# Designing a minibinder against the Rhodonellum Rho-binding antiterminator

The target was the Rho-binding antiterminator from Rhodonellum.

Target sequence: MTHSMKGKRKYIPINCGYYDRLEAWATTKKTCAITYKNGDSTELVSTKILDLKLLDGIEYLFGENGFLLRLDDLVSIDGIPLEMGNCTF

Starting binder sequence: SMSEKEIEKIVEKLMELLAEKIKNDPEFKELAQKIAKEFGMDAAIYFLGHEGREILKEIFPGISEEELNKIMQRLMEELKKHRKKFEELLQ

The two are predicted to dock like this:
Amino acid sequence: MTHSMKGKRKYIPINCGYYDRLEAWATTKKTCAITYKNGDSTELVSTKILDLKLLDGIEYLFGENGFLLRLDDLVSIDGIPLEMGNCTF
Amino acid sequence: SMSEKEIEKIVEKLMELLAEKIKNDPEFKELAQKIAKEFGMDAAIYFLGHEGREILKEIFPGISEEELNKIMQRLMEELKKHRKKFEELLQ
Repeated sequence: MTHSMKGKRKYIPINCGYYDRLEAWATTKKTCAITYKNGDSTELVSTKILDLKLLDGIEYLFGENGFLLRLDDLVSIDGIPLEMGNCTF
Repeated sequence: SMSEKEIEKIVEKLMELLAEKIKNDPEFKELAQKIAKEFGMDAAIYFLGHEGREILKEIFPGISEEELNKIMQRLMEELKKHRKKFEELLQ
């Protein structure tokens, strides 16, 4: 099992407005500076967002060159911190 | 920085390790099969590439992003070229 998919930690969905930001960045083909959790460390990758997919209730970000990440492992993108929780109307 | 011949050898090793992992790691195989079924074989190939990326980072801790990307571009090309092999392994 890959490092990004290891463990059976419960997935907690990210904020829907933040998800909309991800879709916008993917659509405009923006190269993003993504900071993310990898085990006990925080790492940085520079990549476009190629796709966002839902598998078994878990949302994934697909980047370039084999980069793959659960969305709840995000820390920030281009300095914009991850937001948790649901949108309210 | 790595020569083209060194990159080719690393990519060949990663391809072998990925094929062996499918054969020997039932949880990994099952996840790859699920991805192929739900999202198609192109997504499964990408998932295999991601595992290769993680193995590469274990082999070369501290590898630069530039060199990682060079090797990964070649690995993704080889995985796509040998799609049918991996399709058969995931049957």

All structures and binding effects described here were computed by a model, not measured.

## Helix 1 and the target's N terminus

The first mutant, K21F, was predicted to bind far more weakly than its parent, the best design so far. Lys21, in the binder's first helix, had only grazed the target's Met1. The phenylalanine lay against the target's His3 and Met5, but the whole binder adopted a different pose. The new contacts may therefore have come at the expense of a better overall fit. The change was dropped.

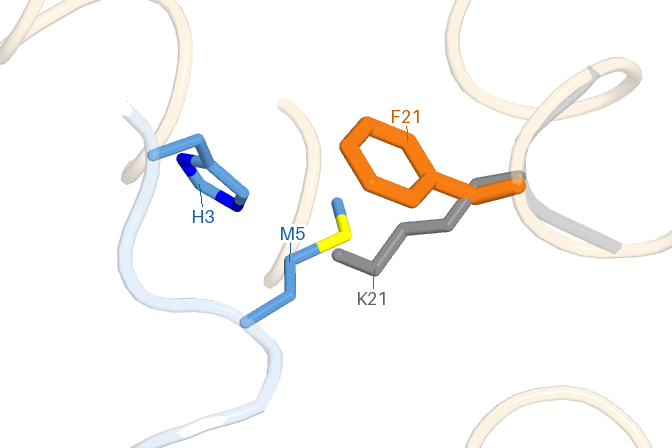
K21F near the target's His3 and Met5, with the old binder laid onto the new pose, the old side chain in gray, the new one in orange and target residues in blue. Dashes in these pictures mark polar contacts in a single prediction; the description keeps to bonds found in a majority of the models.

## Along helix 3

Y46T was much less likely to bind, by the model, and was discarded. The binder's Tyr46 had rested against the target's Phe62, Gly66 and Phe67 and hydrogen-bonded to the backbone of Gly63, Gly66 and Phe67. Threonine kept only the Gly66 bond and leaned on Leu68. The pose shifted, the binder's Arg53 left the target's Gly66 and Phe67, and the binder's Asn69 lost its hydrogen bond to the target's Asn65. A short, branched side chain probably could not span this turn as a ring could.

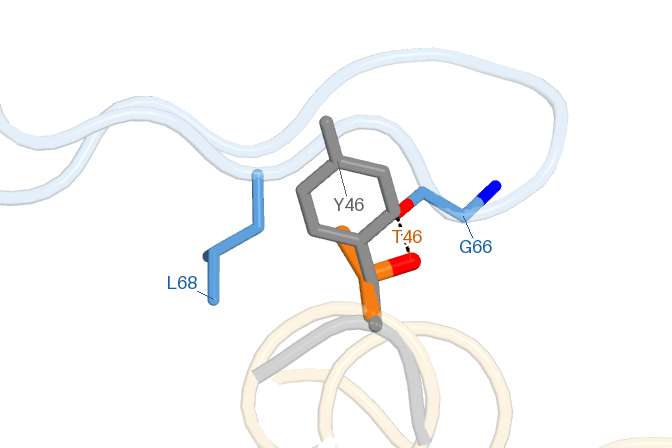
Y46T beside the target's Gly66 and Leu68, with the old binder laid onto the new pose.

With E58D, predicted binding stayed about the same, and the parent was kept. Neither glutamate nor aspartate at binder position 58 made a lasting contact with the target, so shortening the side chain while keeping its charge had little to disturb.

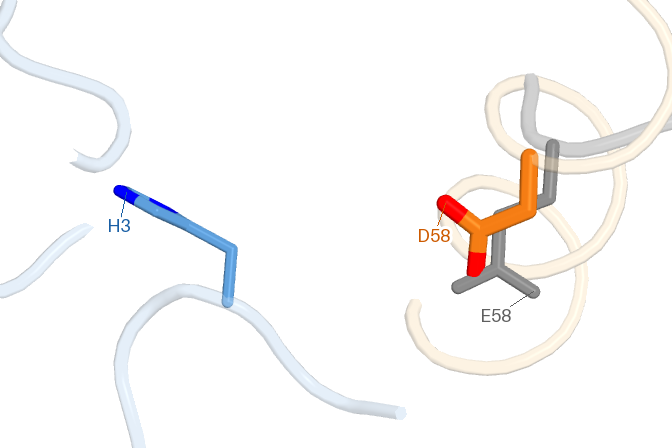
E58D with the target's His3.

G52A performed on a par with the parent in silico and was not adopted. Alanine generally suits a helix better than glycine, but neither residue steadily touched the target here. Elsewhere, the binder's Lys34 lost contact with the target's Leu55, at no evident cost.

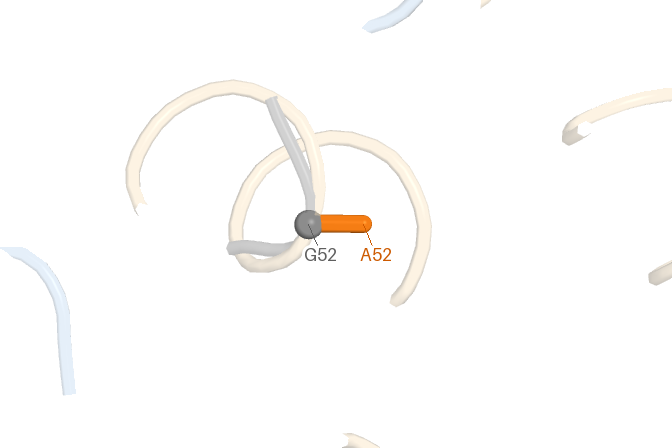
G52A in the binder, with no target residue close enough to be drawn.

E51F was predicted to bind more tightly and became the new parent. The binder's Glu51 had touched the target's Thr2 and hydrogen-bonded to its backbone; phenylalanine kept the contact but gave up the bond. Farther away, the binder's Lys57 gained a hydrogen bond to the target's Tyr36, and the binder's Glu65 settled against the target's Val45. The benefit may have come from removing a charge beside the target's N-terminal tail or from this small resettling of the interface.

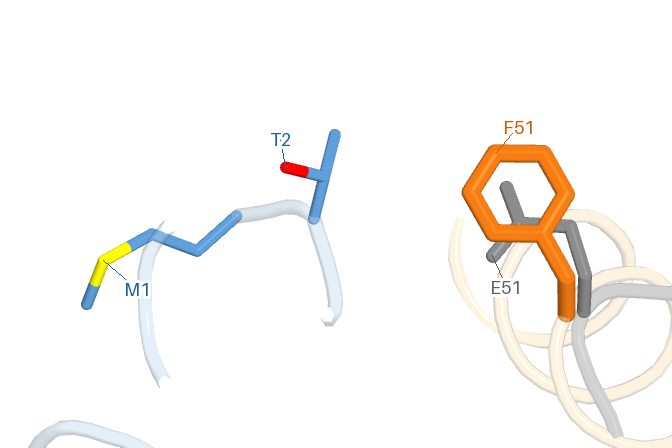
E51F next to the target's Met1 and Thr2.

The model rated A43S far less likely to bind, and it was set aside. The binder's Ala43 had made no consistent target contact, yet with serine the model could not place the binder with any certainty. Serine is more polar and less favorable in a helix, but the contacts did not explain so large an effect.

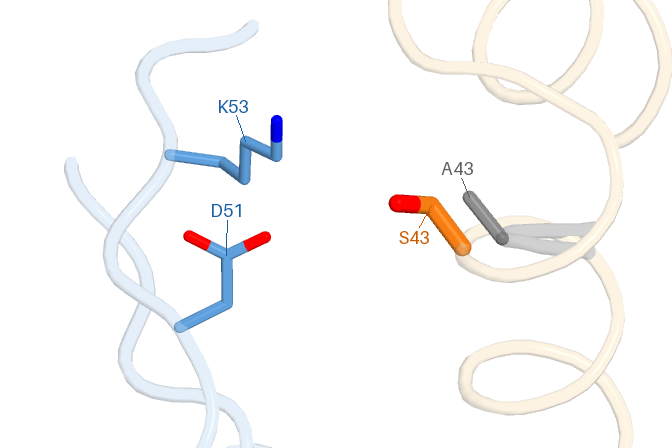
A43S with the target's Asp51 and Lys53.

Y46H outperformed the parent in silico and was carried forward. Like tyrosine, the binder's His46 lay against the target's Phe62 and Gly66 and hydrogen-bonded to the backbone of Gly63 and Phe67, although it gave up the Gly66 bond and the close fit against Phe67. The binder's His50 gained a bond to the backbone of the target's Leu68, and the binder's Glu38 and Glu54 reached the target's Leu55 and Thr2, respectively. The binder's Arg53 lost touch with the target's Gly66. Histidine plausibly preserved what threonine lacked, a flat ring that reaches the backbone, while its smaller size let its neighbors settle.

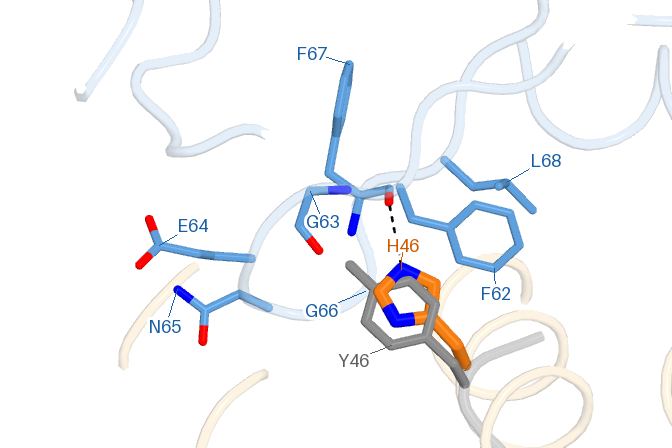
Y46H against the target's stretch from Phe62 through Leu68.

F51H left the likelihood of binding essentially unchanged, by the model, so phenylalanine stayed. In this parent, the binder's Phe51 no longer held a steady target contact, and histidine made none either. This suggested that the earlier gain from replacing glutamate had not depended on a specific contact by the phenyl ring.

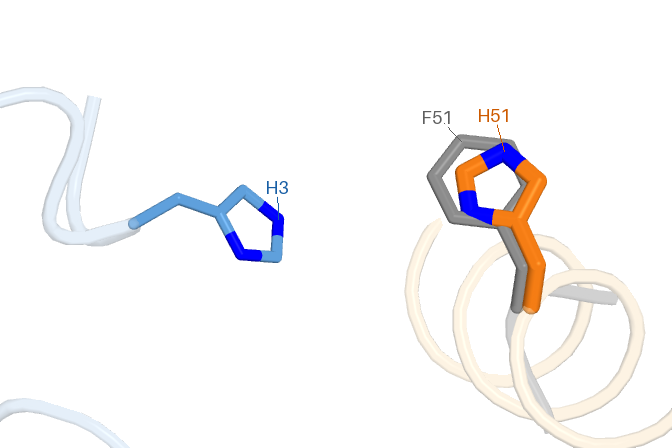
F51H near the target's His3.

H50Q underperformed by a wide margin in silico and was rejected. The binder's His50 had nestled against the target's Thr2 and Leu68 while hydrogen-bonding to the backbone of Gly66 and Leu68. With glutamine, the model found no reliable arrangement for the complex, so there were no new contacts to interpret. Glutamine can also donate and accept hydrogen bonds, which suggests that the shape and rigidity of the histidine ring mattered too.

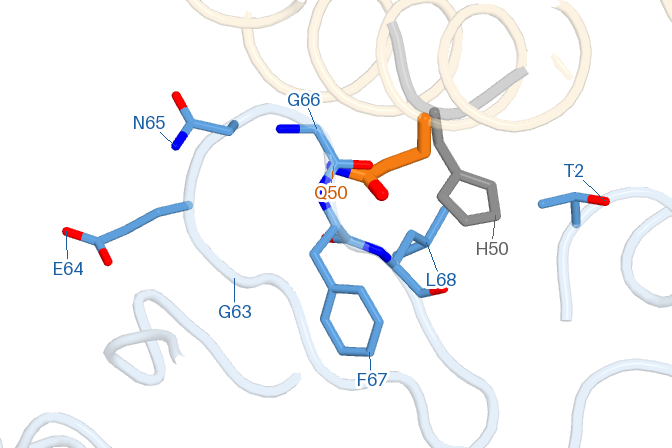
H50Q laid onto the earlier design's pose, with the target's Thr2 and its stretch from Gly63 through Leu68.

For A43M, the prediction was about level with the parent, and alanine was retained. The binder's Ala43 now brushed the target's Lys53 and Phe62, whereas the longer methionine made firmer contact with the target's Asp51 and Phe62. Meanwhile, the binder's Glu54 lost the target's Thr2. There was apparently room for a larger side chain, but no net reward for filling it.

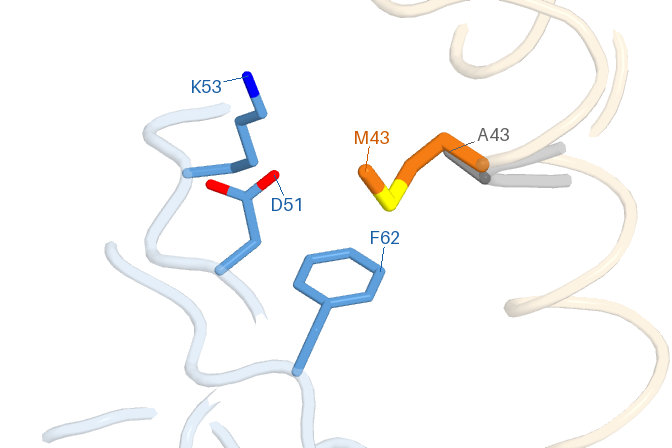
A43M among the target's Asp51, Lys53 and Phe62.

## Helix 2, position 43 and the target strands they face

F39L was more likely to bind, by the model, and took over as the parent. Phenylalanine and leucine at this helix 2 position both lay against the strand carrying the target's Lys53 and Leu55, so the differences in contacts arose elsewhere. The binder's Ala43 closed onto the target's Phe62, the binder's Met76 reached the target's Asn65, and the binder's Glu54 moved from the target's Thr2 to Met1. Leucine may have kept the hydrophobic contact while its smaller bulk allowed the helices to sit more snugly.

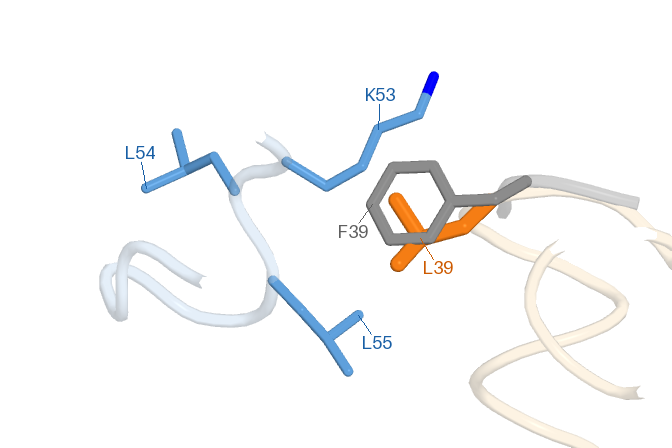
F39L against the target's Lys53, Leu54 and Leu55.

I35V was predicted to bind about as tightly as the parent and was not kept. The binder's Ile35 touched the target's Met5 in this parent, and valine, one carbon smaller, did the same. The binder's Glu54 lost the target's Met1 with little consequence. Either branched hydrophobic residue seemed sufficient here.

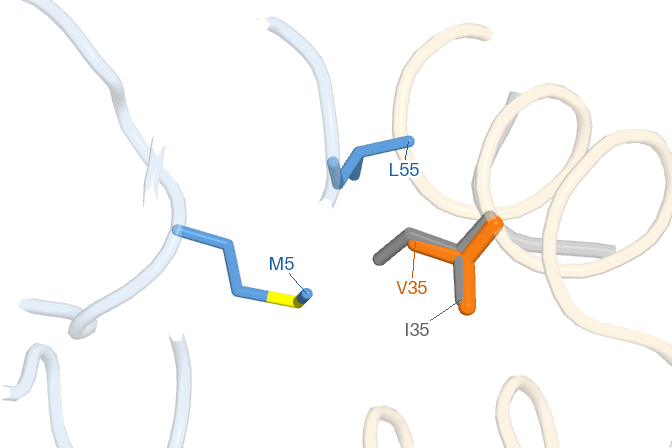
I35V with the target's Met5 and Leu55.

A43K made no appreciable difference in silico, so the parent stood. Where the binder's alanine had touched only the target's Phe62, lysine also lay along the target's Asp51 and Lys53 and formed a salt bridge with Asp51. The binder's Glu54 gained a hydrogen bond to the target's Asn38, while the binder's Phe51 lost the target's Met1. A salt bridge need not bring a net gain: both charges must shed some water, and here the target's positive Lys53 was also close by.

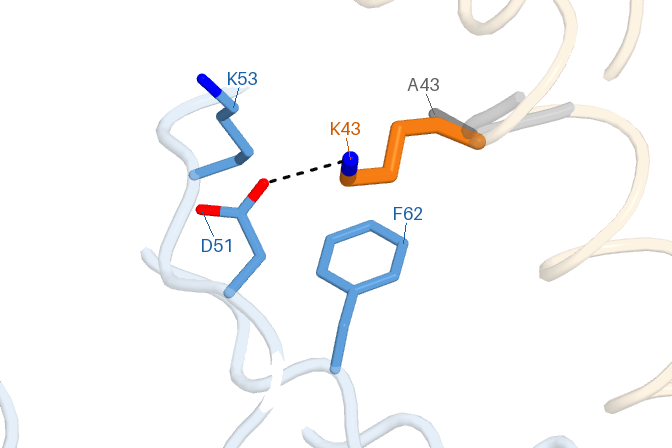
A43K among the target's Asp51, Lys53 and Phe62.

By the model, L31V was neither more nor less likely to bind, and leucine remained. The binder's Leu31 had contacted the target's Met5, whereas valine touched the neighboring Lys6, and the binder's Lys34 slipped off the target's Leu55. The target's tail appeared to accommodate either arrangement.

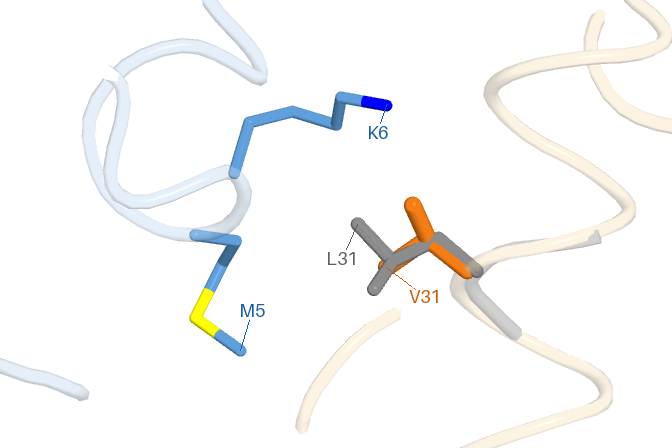
L31V beside the target's Met5 and Lys6.

A43S, made again on the current parent, roughly matched it in silico and was not adopted. Serine sat against the target's Phe62 just as the binder's alanine did. The same change had been very damaging in the earlier prediction, before Y46H and F39L were present. Those changes may have made the pose more robust, though neither could be credited alone. A result on one parent did not necessarily transfer to another.

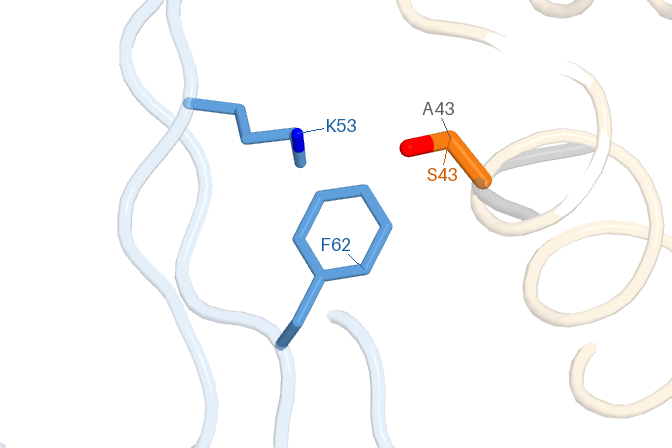
A43S next to the target's Lys53 and Phe62.

## The edges near the target's Asn65 and Met1

Q73L had little effect on predicted binding, and glutamine was kept. In helix 4 of the binder, both residues only skimmed the target's Asn65, so leucine probably found little surface to bury. The binder's Phe51 also lost contact with the target's Met1.

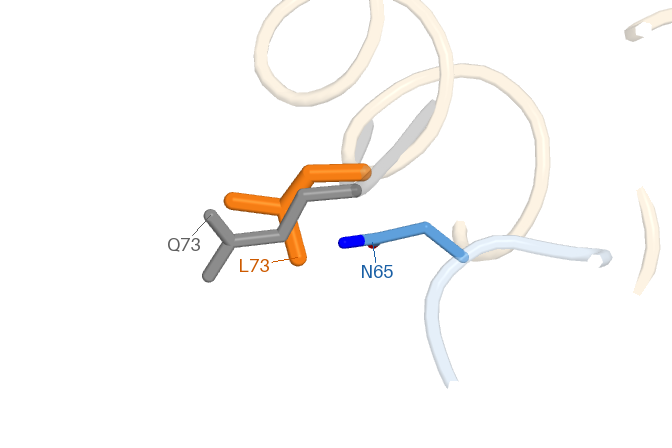
Q73L near the target's Asn65.

F51Y was about as likely to bind as the parent, by the model, and was not taken forward. The binder's Phe51 lay against the target's Met1 and His3 in this parent, while tyrosine made only glancing contact with Met1. Together with the histidine mutant, this suggested that the position tolerated different rings and that its contacts with the tail counted for little.

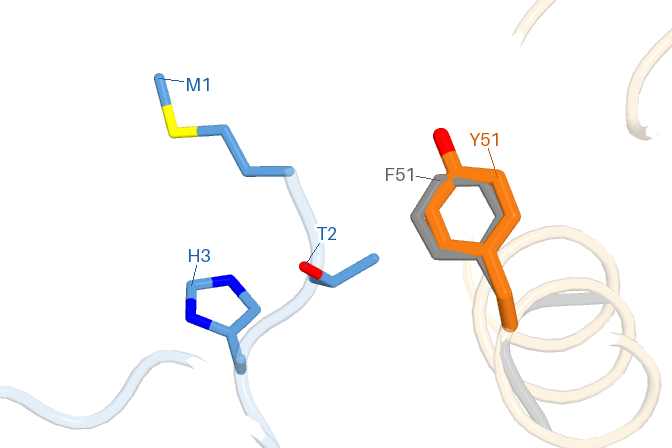
F51Y with the target's Met1, Thr2 and His3.

## The final complex

The best design carried E51F, Y46H and F39L. It was predicted to bind far more tightly than the starting binder, and the model was confident in its interface.

Final binder sequence: SMSEKEIEKIVEKLMELLAEKIKNDPEFKELAQKIAKELGMDAAIHFLGHFGREILKEIFPGISEEELNKIMQRLMEELKKHRKKFEELLQ

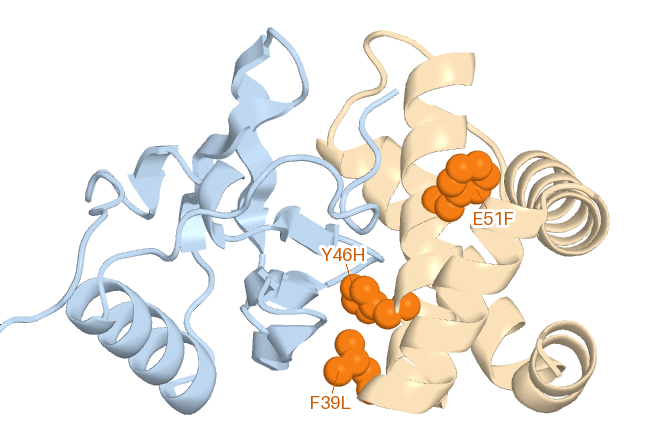
The whole final complex, with the target in pale blue, the binder in pale orange and the side chains that differ from the start as orange spheres.

## What this target wants from a binder

The predictions favored an interface centered on the target's turn from Phe62 to Leu68, met by binder positions 46 and 50. Both combined a flat ring with hydrogen bonds to the target's backbone. Histidine did best at each, with tyrosine workable at 46.

Beside this center, the predictions favored leucine over phenylalanine at binder position 39, against the target's Lys53 and Leu55, and a ring rather than glutamate at 51, near the target's tail. Aliphatic residues at binder positions 31 and 35 met that tail around Met5, and valine served about equally well at either.

Other contacts in the final model went untested by substitution. The binder's Phe47 touched the target's Met5, and the binder's Arg53, Asn69, Met72 and Met76 surrounded the target's Asn65. The binder's Lys34 and Lys57 formed salt bridges with the target's Asp56 and Glu43, respectively.

The model disfavored threonine at binder position 46, glutamine at 50 and phenylalanine at 21, each of which moved or unsettled the pose. Serine at 43 was tolerated only in the later parent, and longer side chains there brought no gain, nor did the changes tried at 52, 58 and 73. Overall, the predictions favored preserving the backbone hydrogen bonds at the turn and tuning side-chain size around it over simply adding contacts.